The target is the tRNA-specific adenosine deaminase of Escherichia coli O6:H1: MSEVEFSHEYWMRHAMTLAKRAWDEREVPVGAVLVHNNRVIGEGWNRPIGRHDPTAHAEIMALRQGGLVMQNYRLIDATLYVTLEPCVMCAGAMIHSRIGRVVFGARDAKTGAAGSLMDVLHHPGMNHRVEITEGILADECAALLSDFFRMRRQEIKAQKKAQSSTD

The starting binder is a nanobody, numbered sequentially along its chain: QVQLQESGGGLVQAGGSLRLSCAASGSISSFDYLGWYRQAPGKEREFVAAILSGGLLIYRDSVKGRFTISRDNAKNTVYLQMNSLKPEDTAVYYCAAFWDARGGEYSYWGQGTQVTVSS

This is the structural model for those sequences.
């Protein structure tokens, strides 16, 4: 009944709502949704600062929930939607989990491991291939990140100005 | 350190209803995942329903529309309302919670409650 086939854009918008939760927690706003057979099996958002955990990326959070739902660490035929190109750590987790596809929004020139800094997902030495779809809502995903860093710079500037005024 | 205890199981005729409760010894508001699983004799444990970290409710296909998962953070309790029960729903039902804490992952499981659905 509620099994409507949804576009990549539909799922990326869900990931964007999760990214905004990271923003509200003062985390870099990255969100992820893990989909299997047209159904969500995991949700995640970036929170390494609040969790004091360098591995607490949106993708890892979503993959962990998928494992609980499927009762298996192999998440065959699942698609992971993430608002930002995955880093090396998350790309490795995707390979280990045997997901079928990653769909990402914005590229990450500095740390992206799905084609920007390097390509871990399609490295010829890997024992599993994760298909890549990129650029889904890319401008919106990139804007969210740019807006976050602009907001953080303005907060830091205001804090420094306020401290100088009281001295 | 959190303990989970299920209750509310029992014998019910097909078409009937039961409400399972899972009482936690601590706050459930901090858990990233709250779920119900079941295991029938001679079968592997299977997923039934969950509240995902973002709040989304998900269900095994065979129970969708008949079962409803919910929580009451004030009572530190997770519920599974089971309507229109069928004999194939007969199993021991377990609640589980996942808390992705600093320094590791924690999964907590209850001891289970028997649900028996007669024809």
């Amino acid at each position: 009944m509620s099994e409507v086939e949804f576009s990549h854009e539909y799922w990326m918008r869900h990931a964007m709502t999760l990214a905004k939760r990271a923003w509200d927690e003062r985390e870099v706003p990255v969100g992820a949704v893990l989909v299997h057979n047209n159904r969500v099996i995991g949700e995640g958002w970036n929170r390494p600062i609040g969790r004091h955990d360098p591995t607490a990326h949106a993708e890892i959070m979503a993959l962990r929930q998928g494992g609980l739902v499927m009762q298996n660490y192999r998440l065959i035929d699942a698609t992971l939607y993430v608002t930002l190109e995955p880093c090396v750590m998350c790309a490795g987790a995707m390979i280990h989990s045997r997901i079928g596809r990653v769909v990402f929004g914005a590229r990450d020139a500095k740390t992206g491991a799905a084609g920007s800094l390097m390509d871990v997902l399609h490295h010829p030495g890997m024992n599993h291939r994760v298909e890549i779809t990129e650029g889904i809502l890319a401008d919106e995903c990139a804007a969210l990140l740019s807006d976050f860093f602009r907001m953080r710079r303005q907060e830091i500037k205001a804090q420094k100005k306020a401290q100088s005024s009281t001295d | 350190q959190v303990q989970l205890q299920e209750s509310g199981g029992g014998l019910v005729q097909a078409g009937g209803s039961l409400r399972l409760s899972c009482a936690a010894s601590g706050s459930i508001s901090s858990f990233d995942y709250l779920g119900w699983y079941r295991q029938a004799p001679g079968k592997e444990r299977e997923f039934v329903a969950a509240i995902l970290s973002g709040g989304l409710l998900i269900y095994r296909d065979s129970v969708k529309g008949r079962f409803t998962i919910s929580r009451d953070n004030a009572k530190n309790t997770v519920y599974l309302q089971m309507n229109s029960l069928k004999p194939e729903d007969t199993a021991v039902y377990y609640c589980a919670a996942f808390w992705d804490a600093r320094g590791g992952e924690y999964s907590y499981w209850g001891q289970g409650t028997q649900v028996t659905v007669s024809s």

The site spans a target strand from Arg39 to Trp45, a loop carrying Arg47, Arg51 and Asp53, and a helix presenting Met61, Arg64, Gln65, Leu68 and Val69. The binder's CDR2 lies along the strand, CDR1 and CDR3 meet the loop and helix, and framework residues cover the helix's end. No experiments stand behind the structures or binding outcomes described here; all are predictions. Each step modifies the parent, meaning the best design so far.

## Step 1: Asp100 to Phe

In CDR3, Asp100 forms a salt bridge with target Arg64 and a backbone hydrogen bond with Arg51, and lies near the like-charged target Asp53. Phe is predicted to strengthen binding greatly, and this variant becomes the parent. The backbone bond persists, and the ring rests against target Met61, Arg64, Gln65 and Leu68. Wider contact and relief of repulsion probably outweigh the lost salt bridge.

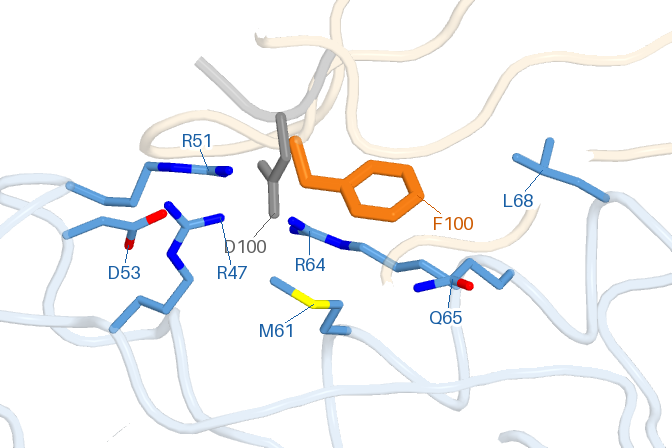
Asp100 to Phe, with the old side chain gray, the new one orange, and target residues including Asp53, Met61, Arg64 and Leu68 blue. Here and below, any dashes link polar atoms that lie close in one sampled model; the text counts only contacts that most of the models share.

## Step 2: Gly54 to Thr and Leu56 to Thr

Both CDR2 residues hydrogen-bond through their backbones to target Glu43; Gly54 also bonds to target Arg21, and Leu56 touches target Val40. The pair is predicted to be harmless, and the parent stays. Both threonines bond to Glu43, while binder Ser53 loses its bonds to target Gln65, so gains and losses may cancel.

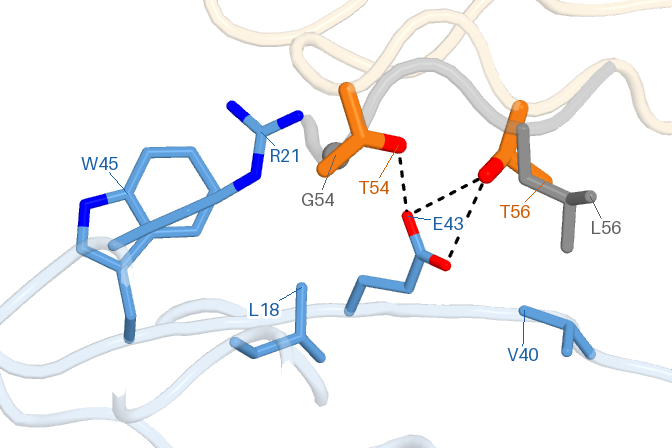
Gly54 to Thr and Leu56 to Thr, beside target Arg21, Val40, Glu43 and Trp45.

## Step 3: Gly54 to Thr

Gly54, with its backbone bonds to target Arg21 and Glu43, now changes alone. The result is a large predicted loss. Thr54 contacts target Arg21, Glu43 and Trp45, but binder Ser53 again loses target Gln65, and binder Leu52 leaves target Ile41. The branched side chain may shift CDR2, at a cost that Thr56 appears to offset in step 2.

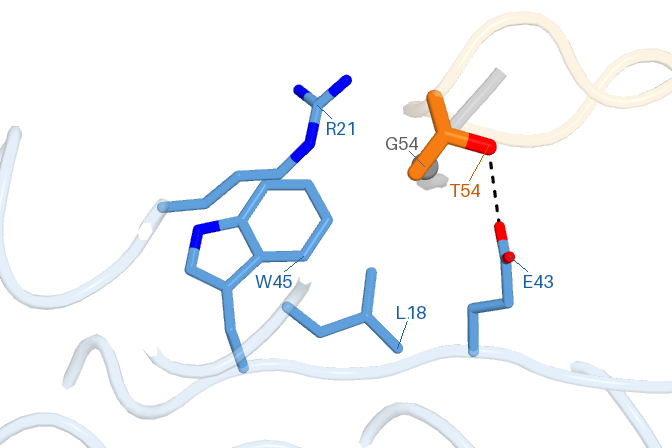
Gly54 to Thr, with target Leu18, Arg21, Glu43 and Trp45.

## Step 4: Tyr33 to Phe

Tyr33 in CDR1 lies against Gln65, Leu68 and Val69 of the target helix. Removing its hydroxyl leaves predicted binding about the same, and the change is not kept. Phe touches the same residues, suggesting that the ring supplies the useful contact.

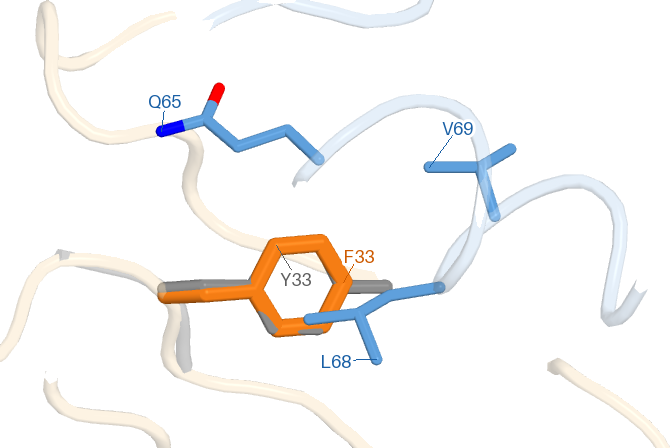
Tyr33 to Phe, with target Gln65, Leu68 and Val69.

## Step 5: Gly54 to Ala and Arg102 to Phe

Gly54 bonds to target Arg21 and Glu43, while Arg102 in CDR3 touches target His52 and Asp53, bonding to the latter through its backbone. The combination is predicted to be neutral, so the parent stands. Ala54 retains the Arg21 bond, and Phe102 retains the Asp53 bond while reaching target Pro54 and Thr55. These preserved backbone bonds may explain the tolerance, though opposing effects could also cancel.

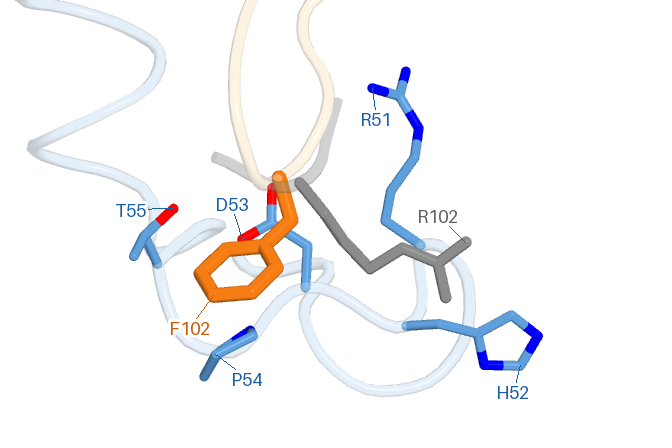
Arg102 to Phe, along the target loop from Arg51 to Thr55.

## Step 6: Leu52 to Ile

Leu52 in CDR2 sits on target Ile41, Gly42 and Glu43. Its isomer is predicted to weaken binding sharply. The complex cannot be modelled reliably, so the new contacts are unknown. Branching nearer the backbone may fit poorly against the strand.

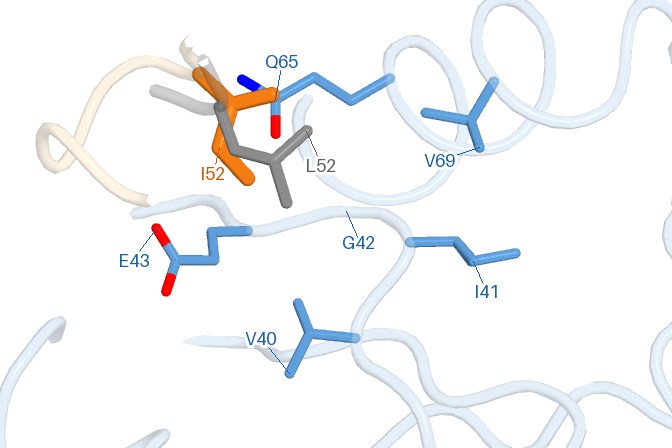
Leu52 to Ile, near target Ile41, Gly42, Glu43 and Gln65.

## Step 7: Phe98 to Leu and Arg102 to Ser

In CDR3, Phe98 touches target Leu68, and Arg102 meets target His52 and Asp53. Together the changes are predicted to be harmful. Leu98 still reaches Leu68 and Ser102 keeps Asp53, but the His52 contact goes, as does the bond from binder Leu56 to target Glu43. The smaller side chains may bury less surface, although neither change is isolated.

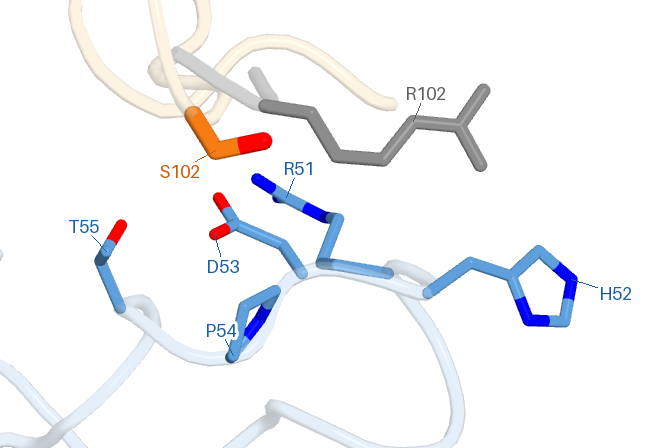
Arg102 to Ser, beside target His52, Asp53 and Pro54.

## Step 8: Gly54 to Thr and Arg102 to Gly

The parent's Gly54 bonds to target Arg21 and Glu43, and its Arg102 rests on target His52 and Asp53. This pair gives a predicted gain, and both changes are carried forward. Thr54 contacts target Arg21, Glu43 and Trp45, Gly102 makes a backbone-to-backbone hydrogen bond with target Arg51, and binder Ala101 also meets Arg51. Comparison with step 3 shows that Gly102 makes the difference when Thr54 is present, perhaps because its flexibility lets CDR3 settle against the target loop.

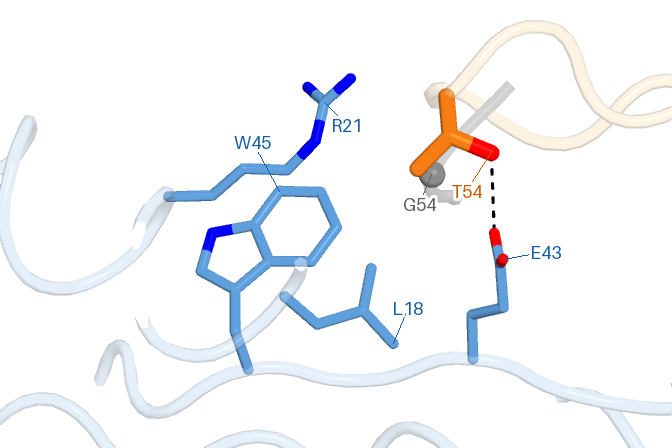
Gly54 to Thr, among target Leu18, Arg21, Glu43 and Trp45.

## Step 9: Phe98 to Ile

Phe98 contacts target Leu68 in the new parent too. Predicted binding is essentially unchanged with Ile, and Phe is retained. Ile also reaches Leu68, so this hydrophobic contact seems not to require a ring.

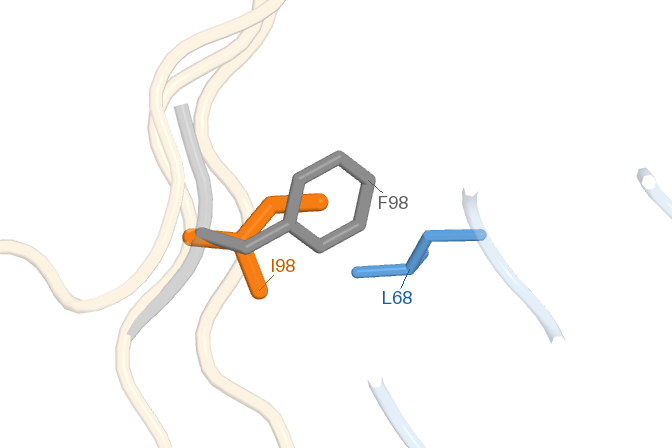
Phe98 to Ile, next to target Leu68.

## Step 10: Ser53 to Leu and Phe100 to Glu

Ser53 in CDR2 only grazes target Trp45, while Phe100 covers target Met61, Arg64 and Leu68. Neither gain nor loss is predicted, and the parent stays. Leu53 lies against Trp45, and Glu100 trades Met61 and Leu68 for salt bridges with target Arg47 and Arg64. Being longer than Asp, Glu may reach these partners while avoiding target Asp53, or Leu53 may be compensating for the lost ring.

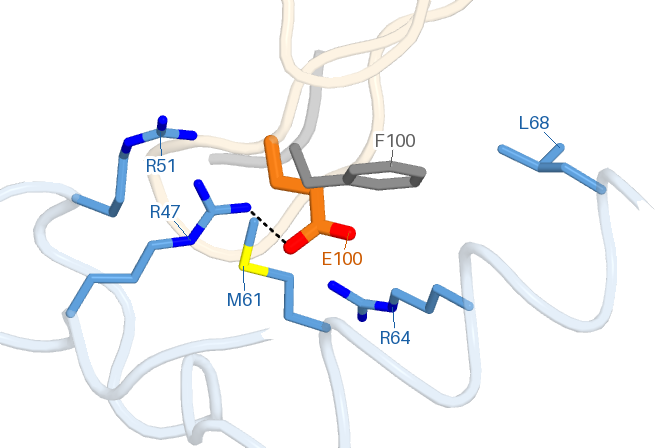
Phe100 to Glu, with target Arg47, Arg51, Met61, Arg64 and Leu68.

## Step 11: Thr54 to Asp and Trp99 to Tyr

Thr54 touches target Arg21 and Trp45 and bonds to Glu43; Trp99 in CDR3 leans on target Arg51. A large predicted loss follows. Tyr99 keeps the Arg51 contact, whereas Asp54 gives up the threonine's contacts and puts a negative charge beside Glu43. Repulsion is a likely cause, though the changes are not tested separately.

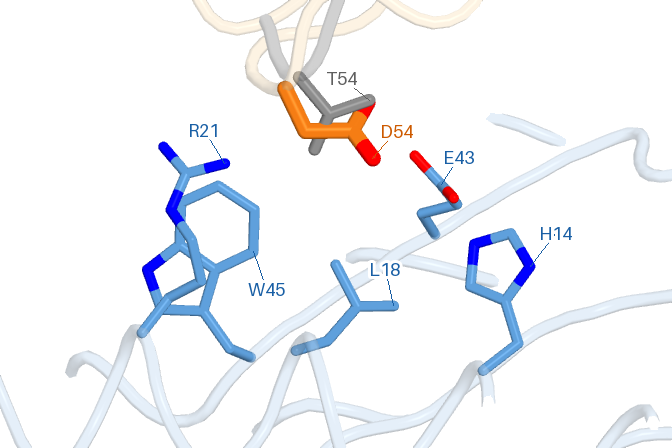
Thr54 to Asp, near target Arg21, Glu43 and Trp45.

## Step 12: Phe98 to Tyr and Gly102 to Arg

Phe98 meets target Leu68, and Gly102 bonds to the backbone of target Arg51. These changes are predicted to weaken binding greatly. Tyr98 still touches Leu68, but Arg102 returns to target His52 and Asp53, and binder positions 101 and 102 both lose Arg51. Restoring the Thr54 and Arg102 pairing of step 3 could account for the loss, although the added hydroxyl may contribute.

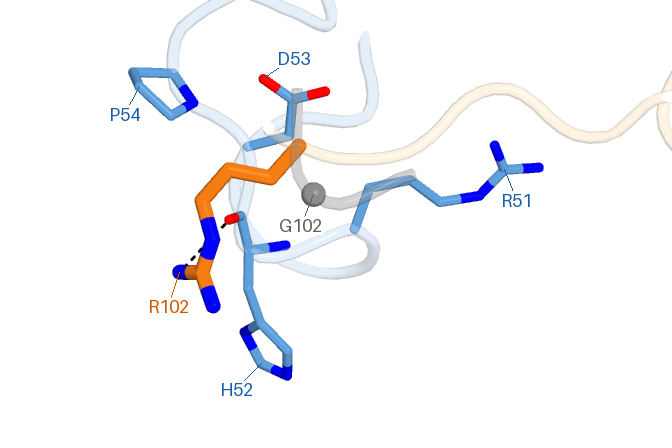
Gly102 to Arg, along target Arg51, His52, Asp53 and Pro54.

## Step 13: Trp99 to Arg

Trp99 rests against target Arg51. The change is predicted to be harmless but is not adopted. Arg99 keeps the contact despite the like charges, possibly because solvent screens them.

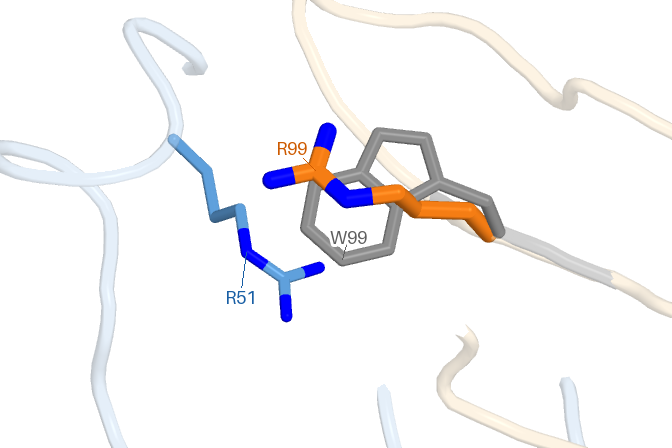
Trp99 to Arg, beside target Arg51.

## Step 14: Tyr33 to Ala and Trp99 to Phe

Tyr33 covers target Leu68 and Val69, and Trp99 touches target Arg51. The pair is predicted to be very harmful. Ala33 scarcely reaches the helix, Phe99 has no consistent target contact, and binder Asp32 loses its salt bridge with target Arg47. Since position 99 tolerates Arg, a cavity at 33 is the more plausible cause, but it is not isolated.

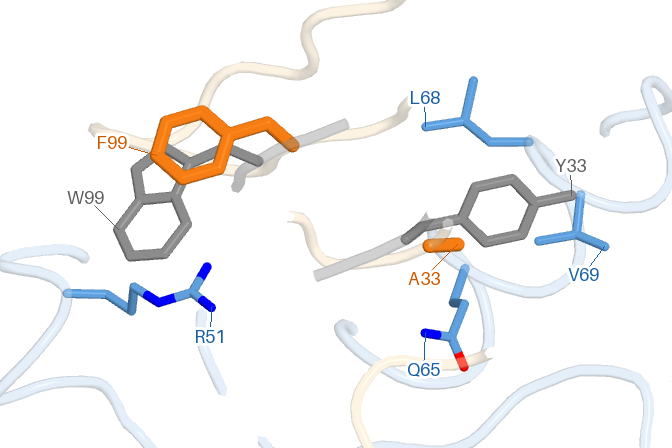
Tyr33 to Ala and Trp99 to Phe, with target Arg51, Gln65, Leu68 and Val69.

## Step 15: Tyr33 to Phe and Leu56 to Thr

Tyr33 lies on target Leu68 and Val69, and Leu56 on target Val40 and Glu43. The combination is predicted to strengthen binding and becomes the parent. Phe33 adds contact with target Gln65, Thr56 hydrogen-bonds to Glu43, and binder framework residues Arg45 and Phe47 gain backbone bonds to target Gln71. Steps 2 to 4 suggest that Thr56 helps alongside Thr54, but neither change is tested alone in this parent.

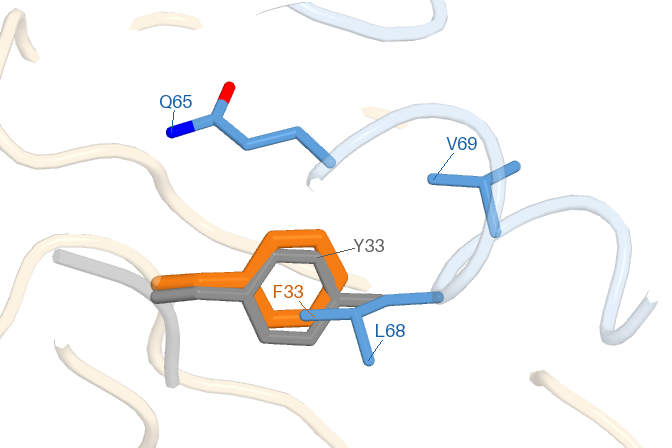
Tyr33 to Phe, against target Gln65, Leu68 and Val69.

## Step 16: Phe33 to Arg and Ala101 to Arg

Phe33 contacts target Gln65, Leu68 and Val69, and Ala101 in CDR3 touches target Arg51. The predicted loss is large. No dependable model of the complex emerges, so explanations are tentative. Arg33 would bring charge to a hydrophobic patch, and Arg101 could crowd or repel Arg51.

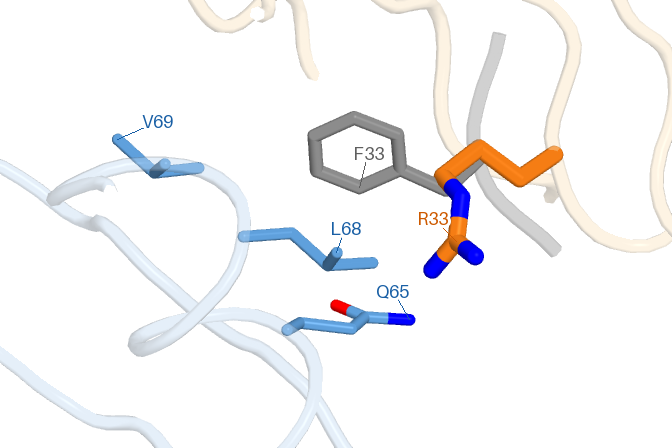
Phe33 to Arg, with target Gln65, Leu68 and Val69.

## Step 17: Leu52 to Arg

Leu52 now lies against target Glu43 and Gln65. Arg is predicted to weaken binding. It hydrogen-bonds to Gln65 and the backbone of target Val40, but binder Arg45 and Phe47 lose their hold on target Gln71. Accommodating the longer side chain may displace the framework.

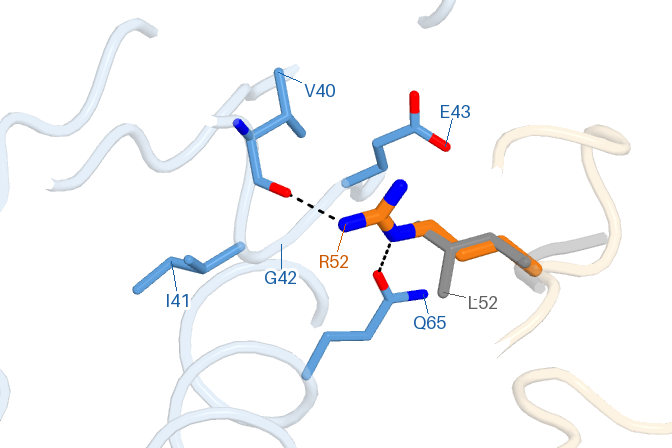
Leu52 to Arg, near target Val40, Glu43 and Gln65.

## The final design and what the target favors

The best design is that of step 15: QVQLQESGGGLVQAGGSLRLSCAASGSISSFDFLGWYRQAPGKEREFVAAILSTGTLIYRDSVKGRFTISRDNAKNTVYLQMNSLKPEDTAVYYCAAFWFAGGGEYSYWGQGTQVTVSS

It carries Tyr33 to Phe, Gly54 to Thr, Leu56 to Thr, Asp100 to Phe and Arg102 to Gly. Its interface is modelled with confidence, and it is predicted to bind far more strongly than the start.

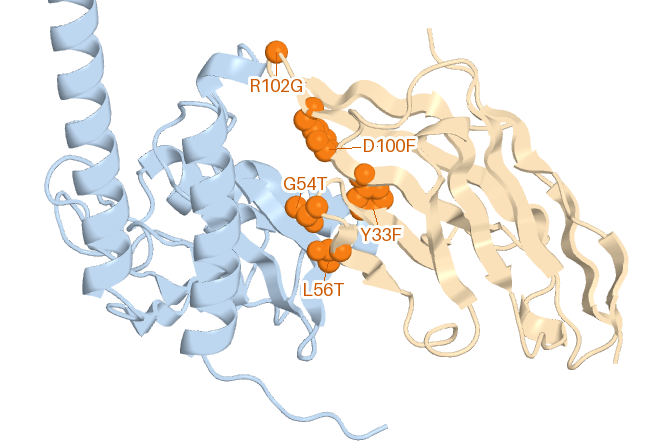
The final complex, with the target pale blue, the binder pale orange, and side chains that differ from the start as orange spheres.

The predictions favor hydrophobic cover for the target helix, with an aromatic ring at binder position 33, Phe or Ile at 98, and Phe rather than Asp at 100, where Glu also serves when paired with Leu53. Along the target strand, they favor Leu at binder position 52 and small, neutral hydrogen-bond donors at 54 and 56 facing target Glu43. These preferences depend on context: Thr54 is costly alone and is favored together with Gly102, whose backbone meets target Arg51. Binder Asp32 and Asp61 supply salt bridges to target arginines, and binder Tyr37 and Phe47 cover the helix's end, though none of these is varied.

The predictions disfavor Ile or Arg at binder position 52, and Arg102 with Thr54 unless Thr56 is present. Less certainly, because the evidence comes from paired changes, they argue against Ala or Arg at 33, an acid at 54 and Arg at 101.